Scientist: The target is a PIN domain-containing protein from Gemmatimonadota: MKLLLDINVLLDVLLRREPWDESAAHLLTRIERGEASGFVAGHTLTTIHYIVSRARDRQSAAAAISDLLRFLDVVPVEKVDFSQALVLPIDDFEDAVQGAAALKIGADYVVTRDEAGFRALSIPSVNPGEILSLL

The starting design is a minibinder of 87 residues: GEEEEEMRRFVMLLLYRAFYEGDEEAEEELKRFLSEERFEQIKPLARRFFERYEAGEISEENIMKFMRDVAEKFLRAMRRALEEESQ

Predicted complex (target, then binder):
């Protein structure tokens, strides 16, 4: 099972954003155990570093990135993927690039708490609680 | 093995009959096979997926994958229960 993880699922864990952080953390633990293949789009890692740096400090941001890289695969985002993102009917461009990354790897699901934001994508979306019911 | 493959196909067929065709007998069989707890966990997700599939928003390949994933979850739970009884 290949899962493209929306940046907000990762941020919910890293910033302890209640009530969403608990199911997201449980999912990341199951991925770390090898029960699913977790993917993150490369452009979201830089955004995560920026957000965590501002919320905490640069040392915490570096540690967060290092932790994610221990068990998540990174989807390289190339020129063709940005071009694909521009034609996806997804309003938010950063989400459109995540959608293009999901298409590139043949993800089975996009894991997000914003199903409506990814609704136009041919790959179905699930929230962390929903995907845990399939693992 | 062949038994698990048959069971997988059977659970997938029950999911299709219950959620796409609205077959009440298939829904009751699915509750018995999955258990009420597991059925209630997947029910809102399955309703959403099949509604979107019917609307042409989820492809044939993706709805098949979803049904397979539900069936695999059930088979893992059944295997684990049988192993615990043997110990």
């Amino acid at each position: 099972m290949k899962l493209l993880l929306d940046i907000n699922v990762l941020l919910d864990v890293l910033l302890r954003r209640e009530p969403w952080d608990e199911s997201a953390a449980h999912l990341l633990t199951r991925i770390e155990r090898g029960e699913a293949s977790g993917f993150v789009a490369g452009h979201t890692l830089t955004t995560i570093h920026y957000i965590v740096s501002r919320a905490r400090d640069r040392q915490s941001a570096a540690a967060a990135i290092s932790d994610l890289l221990r068990f998540l695969d990174v989807v390289p985002v190339e020129k063709v993927d940005f071009s694909q993102a521009l034609v996806l009917p997804i309003d938010d461009f950063e989400d459109a690039v995540q959608g293009a990354a999901a298409l590139k790897i043949g993800a089975d699901y996009v894991v997000t708490r914003d199903e409506a934001g990814f609704r136009a994508l041919s790959i179905p979306s699930v929230n962390p609680g929903e995907i845990l019911s399939l693992l | 093995g062949e038994e698990e493959e048959e069971m997988r196909r059977f659970v997938m067929l029950l999911l299709y009959r219950a959620f796409y065709e609205g077959d009440e007998e298939a829904e009751e069989e699915l509750k018995r096979f999955l258990s009420e707890e597991r059925f209630e966990q997947i029910k809102p997700l399955a309703r959403r997926f099949f509604e979107r599939y019917e609307a042409g928003e989820i492809s044939e390949e993706n709805i098949m994958k979803f049904m397979r994933d539900v069936a695999e979850k059930f088979l893992r739970a059944m295997r684990r229960a049988l192993e615990e009884e043997s110990q």

Where do they meet?

Colleague: Every structure and binding effect here is predicted by computation, with nothing measured in a laboratory. Binder helices 3 and 4 cover a largely hydrophobic patch formed by the target's Y109, P124, V126 and L134. Around it lie the target's charged D108, E115, R119 and E130, along with backbone groups available for hydrogen bonds.

Scientist: Call the best design so far the template. What happens when the first step gives the binder F49Y and K65M?

Colleague: The result is far inferior by the score, so the start remains the template. F49 in helix 3 rests against the target's Y109, P124 and V126, while K65 in helix 4 leans on target D108. The variant cannot be placed reliably on the target, so its contacts are unknown. Burying tyrosine's hydroxyl may be costly, but either replacement could be responsible.

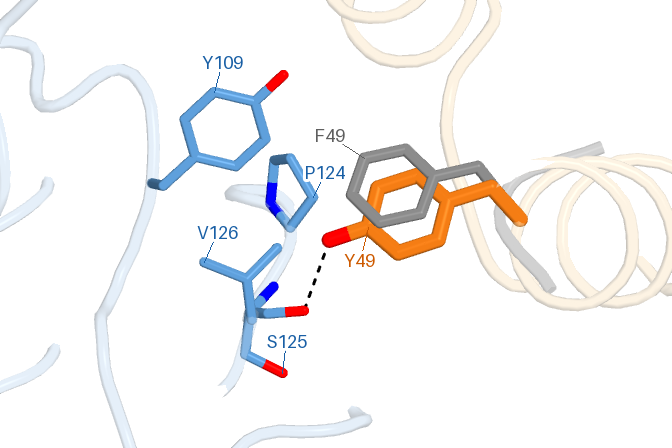
F49Y is shown with the old side chain gray, the new one orange, and target Y109, P124, S125 and V126 blue. Throughout, dashed lines are the polar contacts of just the one model drawn; the text follows the consensus of the predictions, so the two can differ.

Scientist: What about Y16R with R52L?

Colleague: They leave the score about level and are not kept. Position 16, in helix 1, has no lasting contact either way. R52 in helix 3 forms a salt bridge with target E115 and a hydrogen bond to the backbone of target R119, whereas leucine only grazes both. Removing a positive charge from beside R119 may offset the lost bonds.

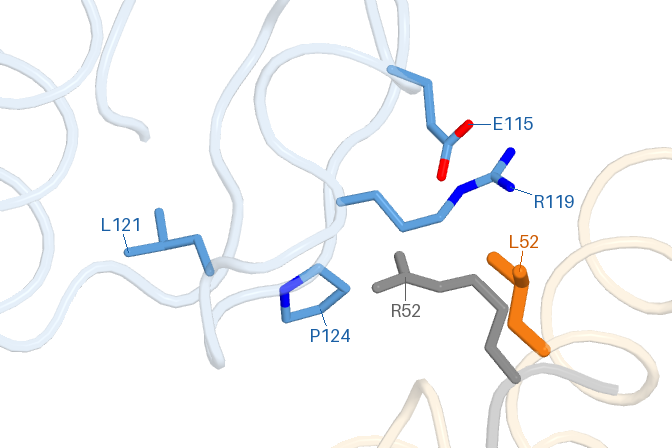
R52L is shown with target E115, R119, L121 and P124.

Scientist: And N62Y with D69W, both in helix 4?

Colleague: By the score, that pair is far inferior, and the template stands. N62 hydrogen-bonds to the backbone of target S122 and touches P124. Tyrosine bonds to the backbone of target A107 instead, lying against D108, I123 and P124. At binder position 69, tryptophan still meets target M1 but loses aspartate's packing and hydrogen bond with Y109. Binder R76 also lets go of the target's L134 backbone. The bulky rings may shift the helix, though their effects cannot be separated.

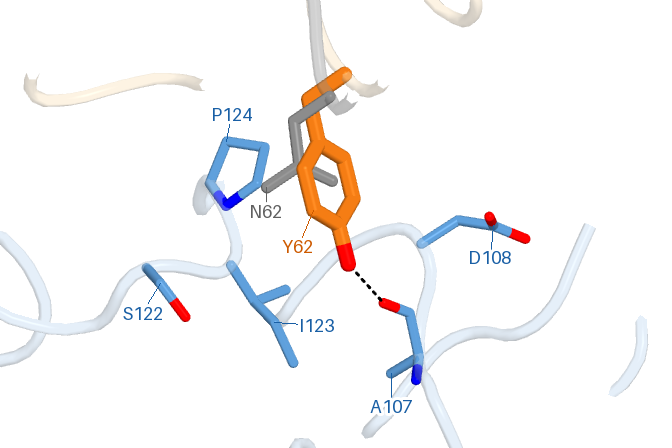
N62Y appears among target A107, D108, S122, I123 and P124.

Scientist: How does I58L fare alone?

Colleague: It is superior by the score and joins the template. This residue sits in the loop between helices 3 and 4, and it rests on target P124 before and after. The contacts therefore do not explain the gain. Leucine branches farther from the backbone than isoleucine, which may suit the loop or fit the proline ring better.

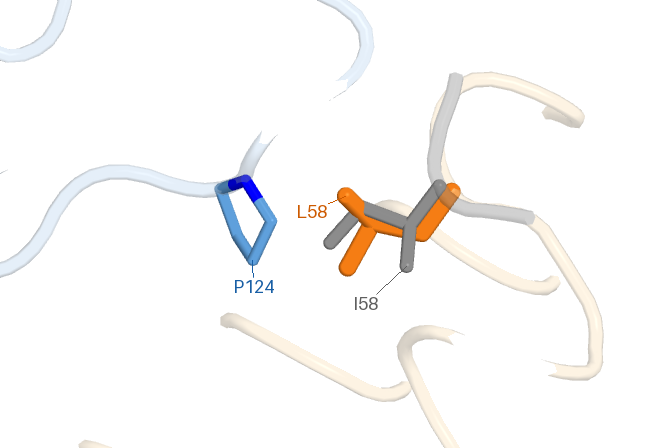
I58L is shown beside target P124.

Scientist: With L58 in place, what do N62F and K65N do?

Colleague: They make the design far inferior by the score and are dropped. F62 lies against target Y109 and P124, but its side chain cannot make asparagine's hydrogen bond to the S122 backbone. N65 loses lysine's contact with target D108, and binder D69 loses its hydrogen bond to target Y109. Both aromatic replacements at 62 give up the S122 bond, suggesting that a small polar residue fits better, though neither comes alone.

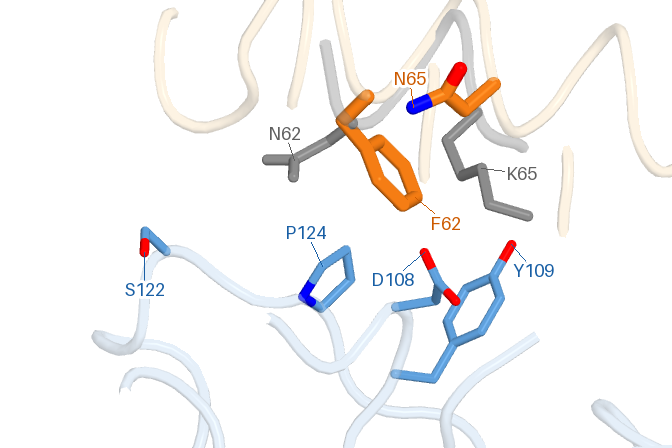
N62F and K65N are shown with target D108, Y109, S122 and P124.

Scientist: What does F49Q do by itself?

Colleague: It is far inferior by the score, so F49 stays. Glutamine reaches the backbone of target S125 with a hydrogen bond but abandons the ring's packing on Y109, P124 and V126. Neighbors rearrange too: despite some new contacts, binder R52 loses its salt bridge to target E115, and binder N62 its bond to target S122. A polar contact apparently cannot make up for uncovering this hydrophobic patch.

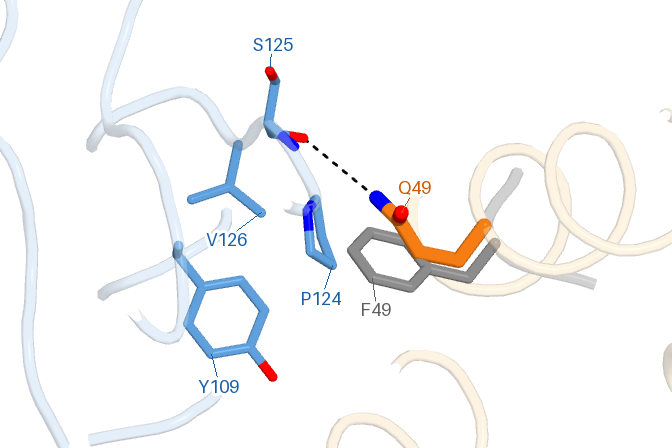
F49Q appears with target Y109, P124, S125 and V126.

Scientist: Suppose helix 4 takes D69H and K73A.

Colleague: That design is superior by the score and becomes the template. H69 preserves aspartate's contacts with target M1 and Y109, including the Y109 hydrogen bond, and adds packing against D108 and L134. A73 still touches target L134. It gives up lysine's packing and backbone bond with target L135, but also takes a positive charge away from target R30.

Broader packing and the removal of an acid near target D108 may both help, though neither replacement can be credited alone. Any charge relief looks incomplete, since binder R80 now sits near target R30.

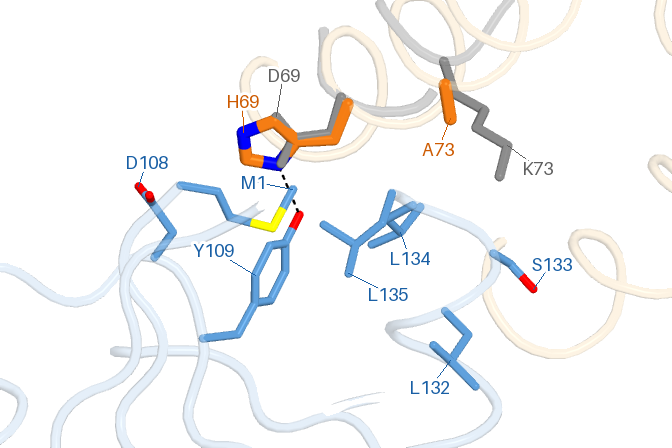
D69H and K73A are shown with target M1, D108, Y109 and L132 through L135.

Scientist: What comes of adding Q41N and L58M?

Colleague: The score hardly moves, and neither is adopted. Position 41 in helix 3 only brushes target S133 with either amide. Methionine at 58 has less contact with target P124 than leucine does, while binder L45 gains packing on target V126 and binder K65 on target D108. These small shifts may cancel.

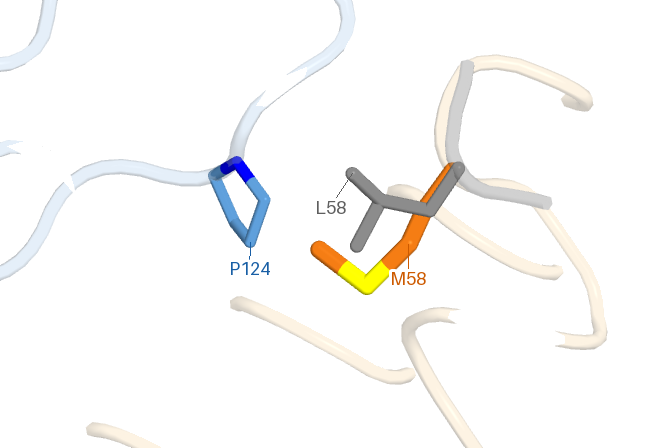
L58M is drawn next to target P124.

Scientist: And Q41H together with R48H?

Colleague: This step is inferior by the score, leaving the template unchanged. Position 41 still only skims target S133. R48, in helix 3, makes a salt bridge with target E130 and a hydrogen bond to the S125 backbone. Histidine loses both, instead touching and hydrogen-bonding to target E115. The loss of arginine's reach and charge is the likelier cause, although it is not isolated.

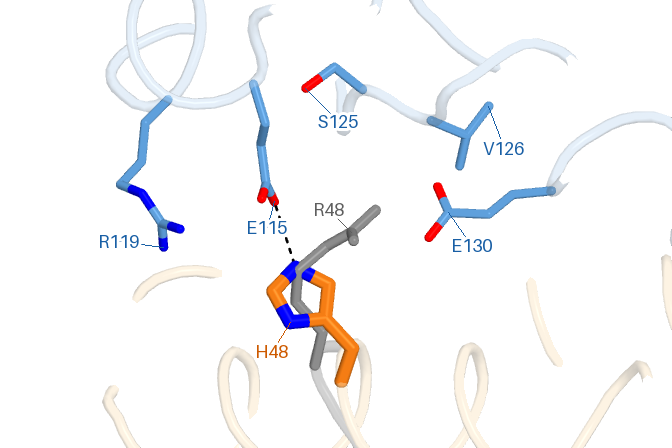
R48H is shown with target E115, R119, S125, V126 and E130.

Scientist: How about K65N with R76I?

Colleague: The pair roughly ties with the template and is set aside. In this template K65 forms a salt bridge with target D108, while asparagine scarcely reaches D108 or Y109. Farther along helix 4, isoleucine loses R76's hydrogen bond to the target's L134 backbone, and binder A73 picks up contact with target L135. Both polar links seem dispensable here, perhaps because water competes for them.

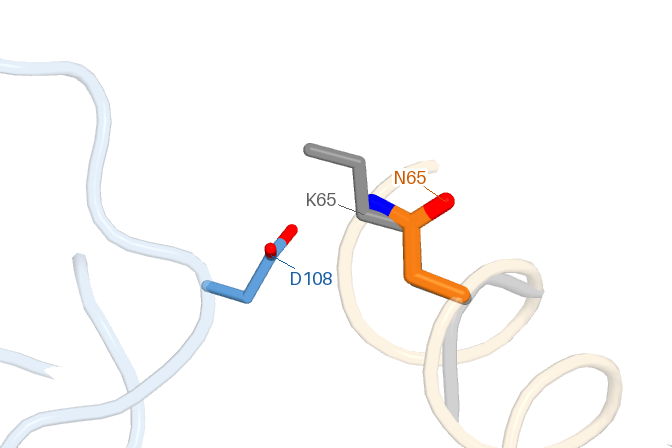
K65N appears beside target D108.

Scientist: What if helix 3 carries L45Q and R52F?

Colleague: The design is far inferior by the score, so both are discarded. L45 lies against target E130, and glutamine keeps that contact while adding a hydrogen bond to its backbone. F52 loses arginine's bonds to target E115 and R119, retaining only a glancing contact with R119. Leucine at 52 loses those bonds too without an evident penalty, so their loss alone is unlikely to explain this.

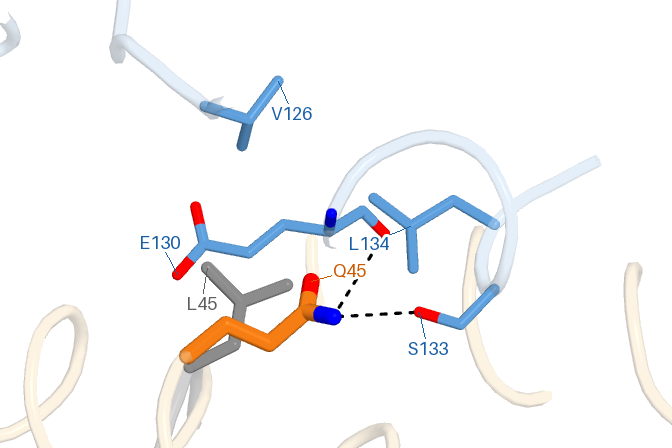
L45Q is shown with target V126, E130, S133 and L134.

Scientist: What is the effect of R38K?

Colleague: It is about even by the score, and R38 remains. Arginine at this helix 3 position only just reaches target S133, whereas lysine hydrogen-bonds to that residue's backbone. The charge is conserved, and an extra bond at the rim seems to add little.

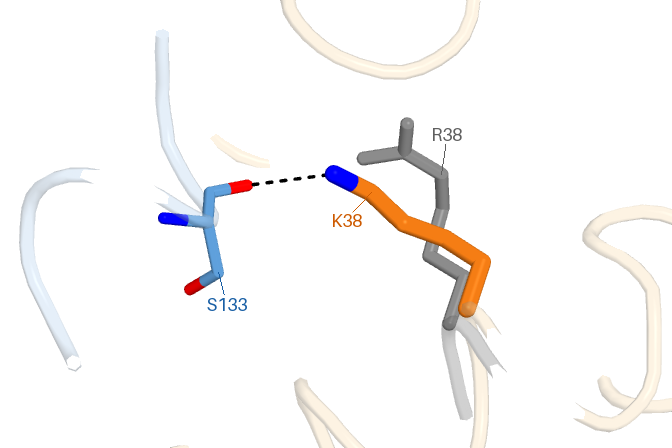
R38K is drawn with target S133.

Scientist: And K65T?

Colleague: The score is essentially unchanged, so the template keeps lysine. Threonine is short and neutral, and it trades the salt bridge with target D108 for faint contact with D108 and Y109. As a lone replacement, it gives more direct evidence that this bridge contributes little to predicted binding.

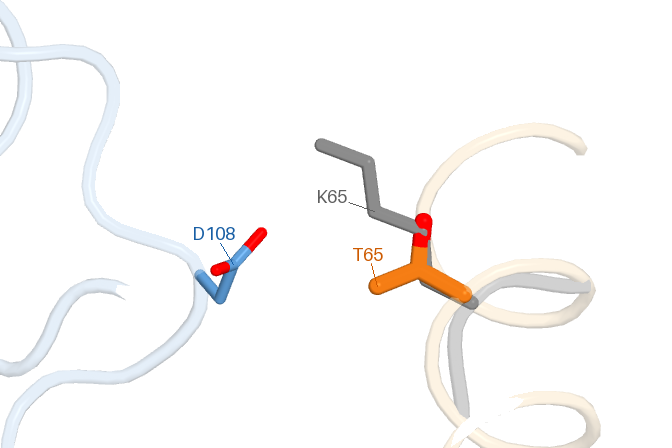
K65T is shown near target D108.

Scientist: Where does A46S land?

Colleague: About level with the template, and it is not carried forward. Although position 46 belongs to helix 3, neither alanine nor serine makes a sustained contact with the target. Binder I42 stops resting on target S133, at no apparent cost.

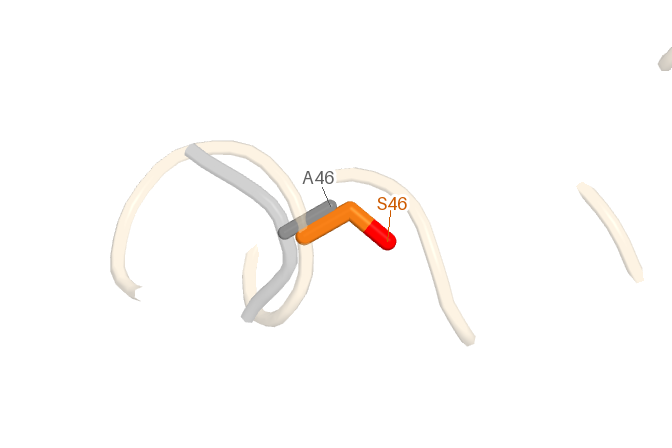
A46S is shown with no target residue close enough to draw.

Scientist: What about L45Q on its own?

Colleague: By the score it is inferior, so leucine stays. Glutamine keeps the packing against target E130 and adds hydrogen bonds to the E130 backbone and to S133, while binder I42 loses contact with target S133. Those bonds may not repay the cost of stripping water from an amide beside the hydrophobic patch. The drop is smaller than with R52F included, suggesting that phenylalanine adds harm in that pair.

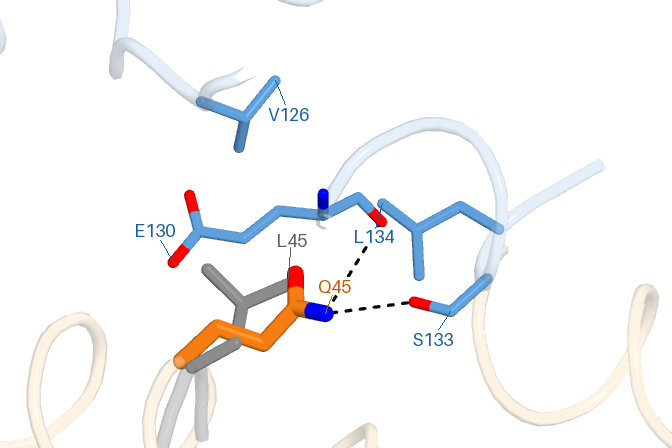
L45Q appears among target V126, E130, S133 and L134.

Scientist: How does the loop respond to E57D?

Colleague: The outcome is comparable by the score, and E57 is retained. Glutamate forms a salt bridge with target R119, while aspartate, one carbon shorter, holds no steady contact. Binder R52 also stops packing against R119. This looks like another peripheral charge pair that the design can spare.

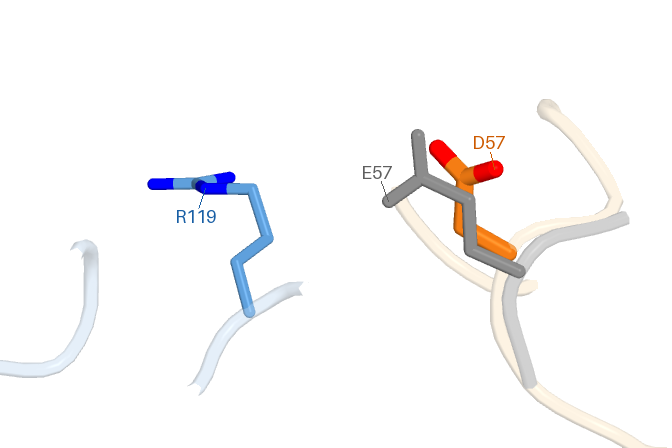
E57D is shown with target R119.

Scientist: And L58M alone?

Colleague: It scores about the same as the template, which keeps L58. Methionine again loosens the contact with target P124, as binder L45 gains packing on target V126 and binder K65 on target D108. Those shifts therefore do not need Q41N, and the more flexible side chain offers no evident advantage.

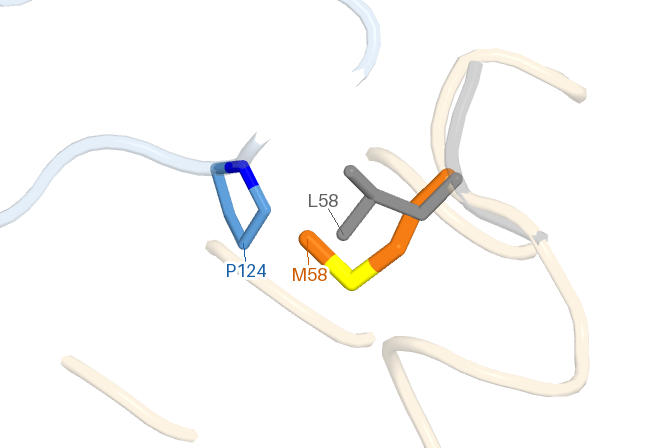
L58M appears beside target P124.

Scientist: Which design is best overall?

Colleague: The one carrying I58L, D69H and K73A, which is far superior to the start by the score and has a confidently predicted interface: GEEEEEMRRFVMLLLYRAFYEGDEEAEEELKRFLSEERFEQIKPLARRFFERYEAGELSEENIMKFMRHVAEAFLRAMRRALEEESQ

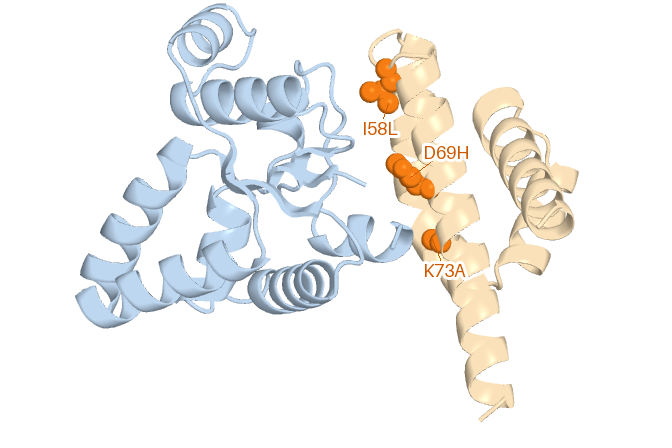
The final complex has the target in pale blue and the binder in pale orange, with the I58L, D69H and K73A side chains as orange spheres.

Scientist: So what does this target want from a binder?

Colleague: The predictions favor a hydrophobic center, with binder F49 on target Y109, P124 and V126, leucine at binder position 45 beside target E130, and leucine at 58 on target P124. Binder F66 covers target L134, though it is never varied. In helix 4 they favor H69 and A73 as a pair: a ring that both packs and hydrogen-bonds at target Y109, and a small neutral residue against target L134.

On evidence from paired replacements, they also favor a long, positive R48 reaching target E130 and the S125 backbone, and a small polar residue at binder position 62. The salt bridges from binder positions 57 and 65 appear optional, and position 52 seems to tolerate leucine.

They disfavor glutamine at binder positions 45 and 49, even though it adds hydrogen bonds. They also disfavor the combinations that bring in tyrosine at 49, phenylalanine at 52, an aromatic ring at 62 or tryptophan at 69. Overall, predicted binding gains more from well-fitted packing than from extra polar bonds at the rim.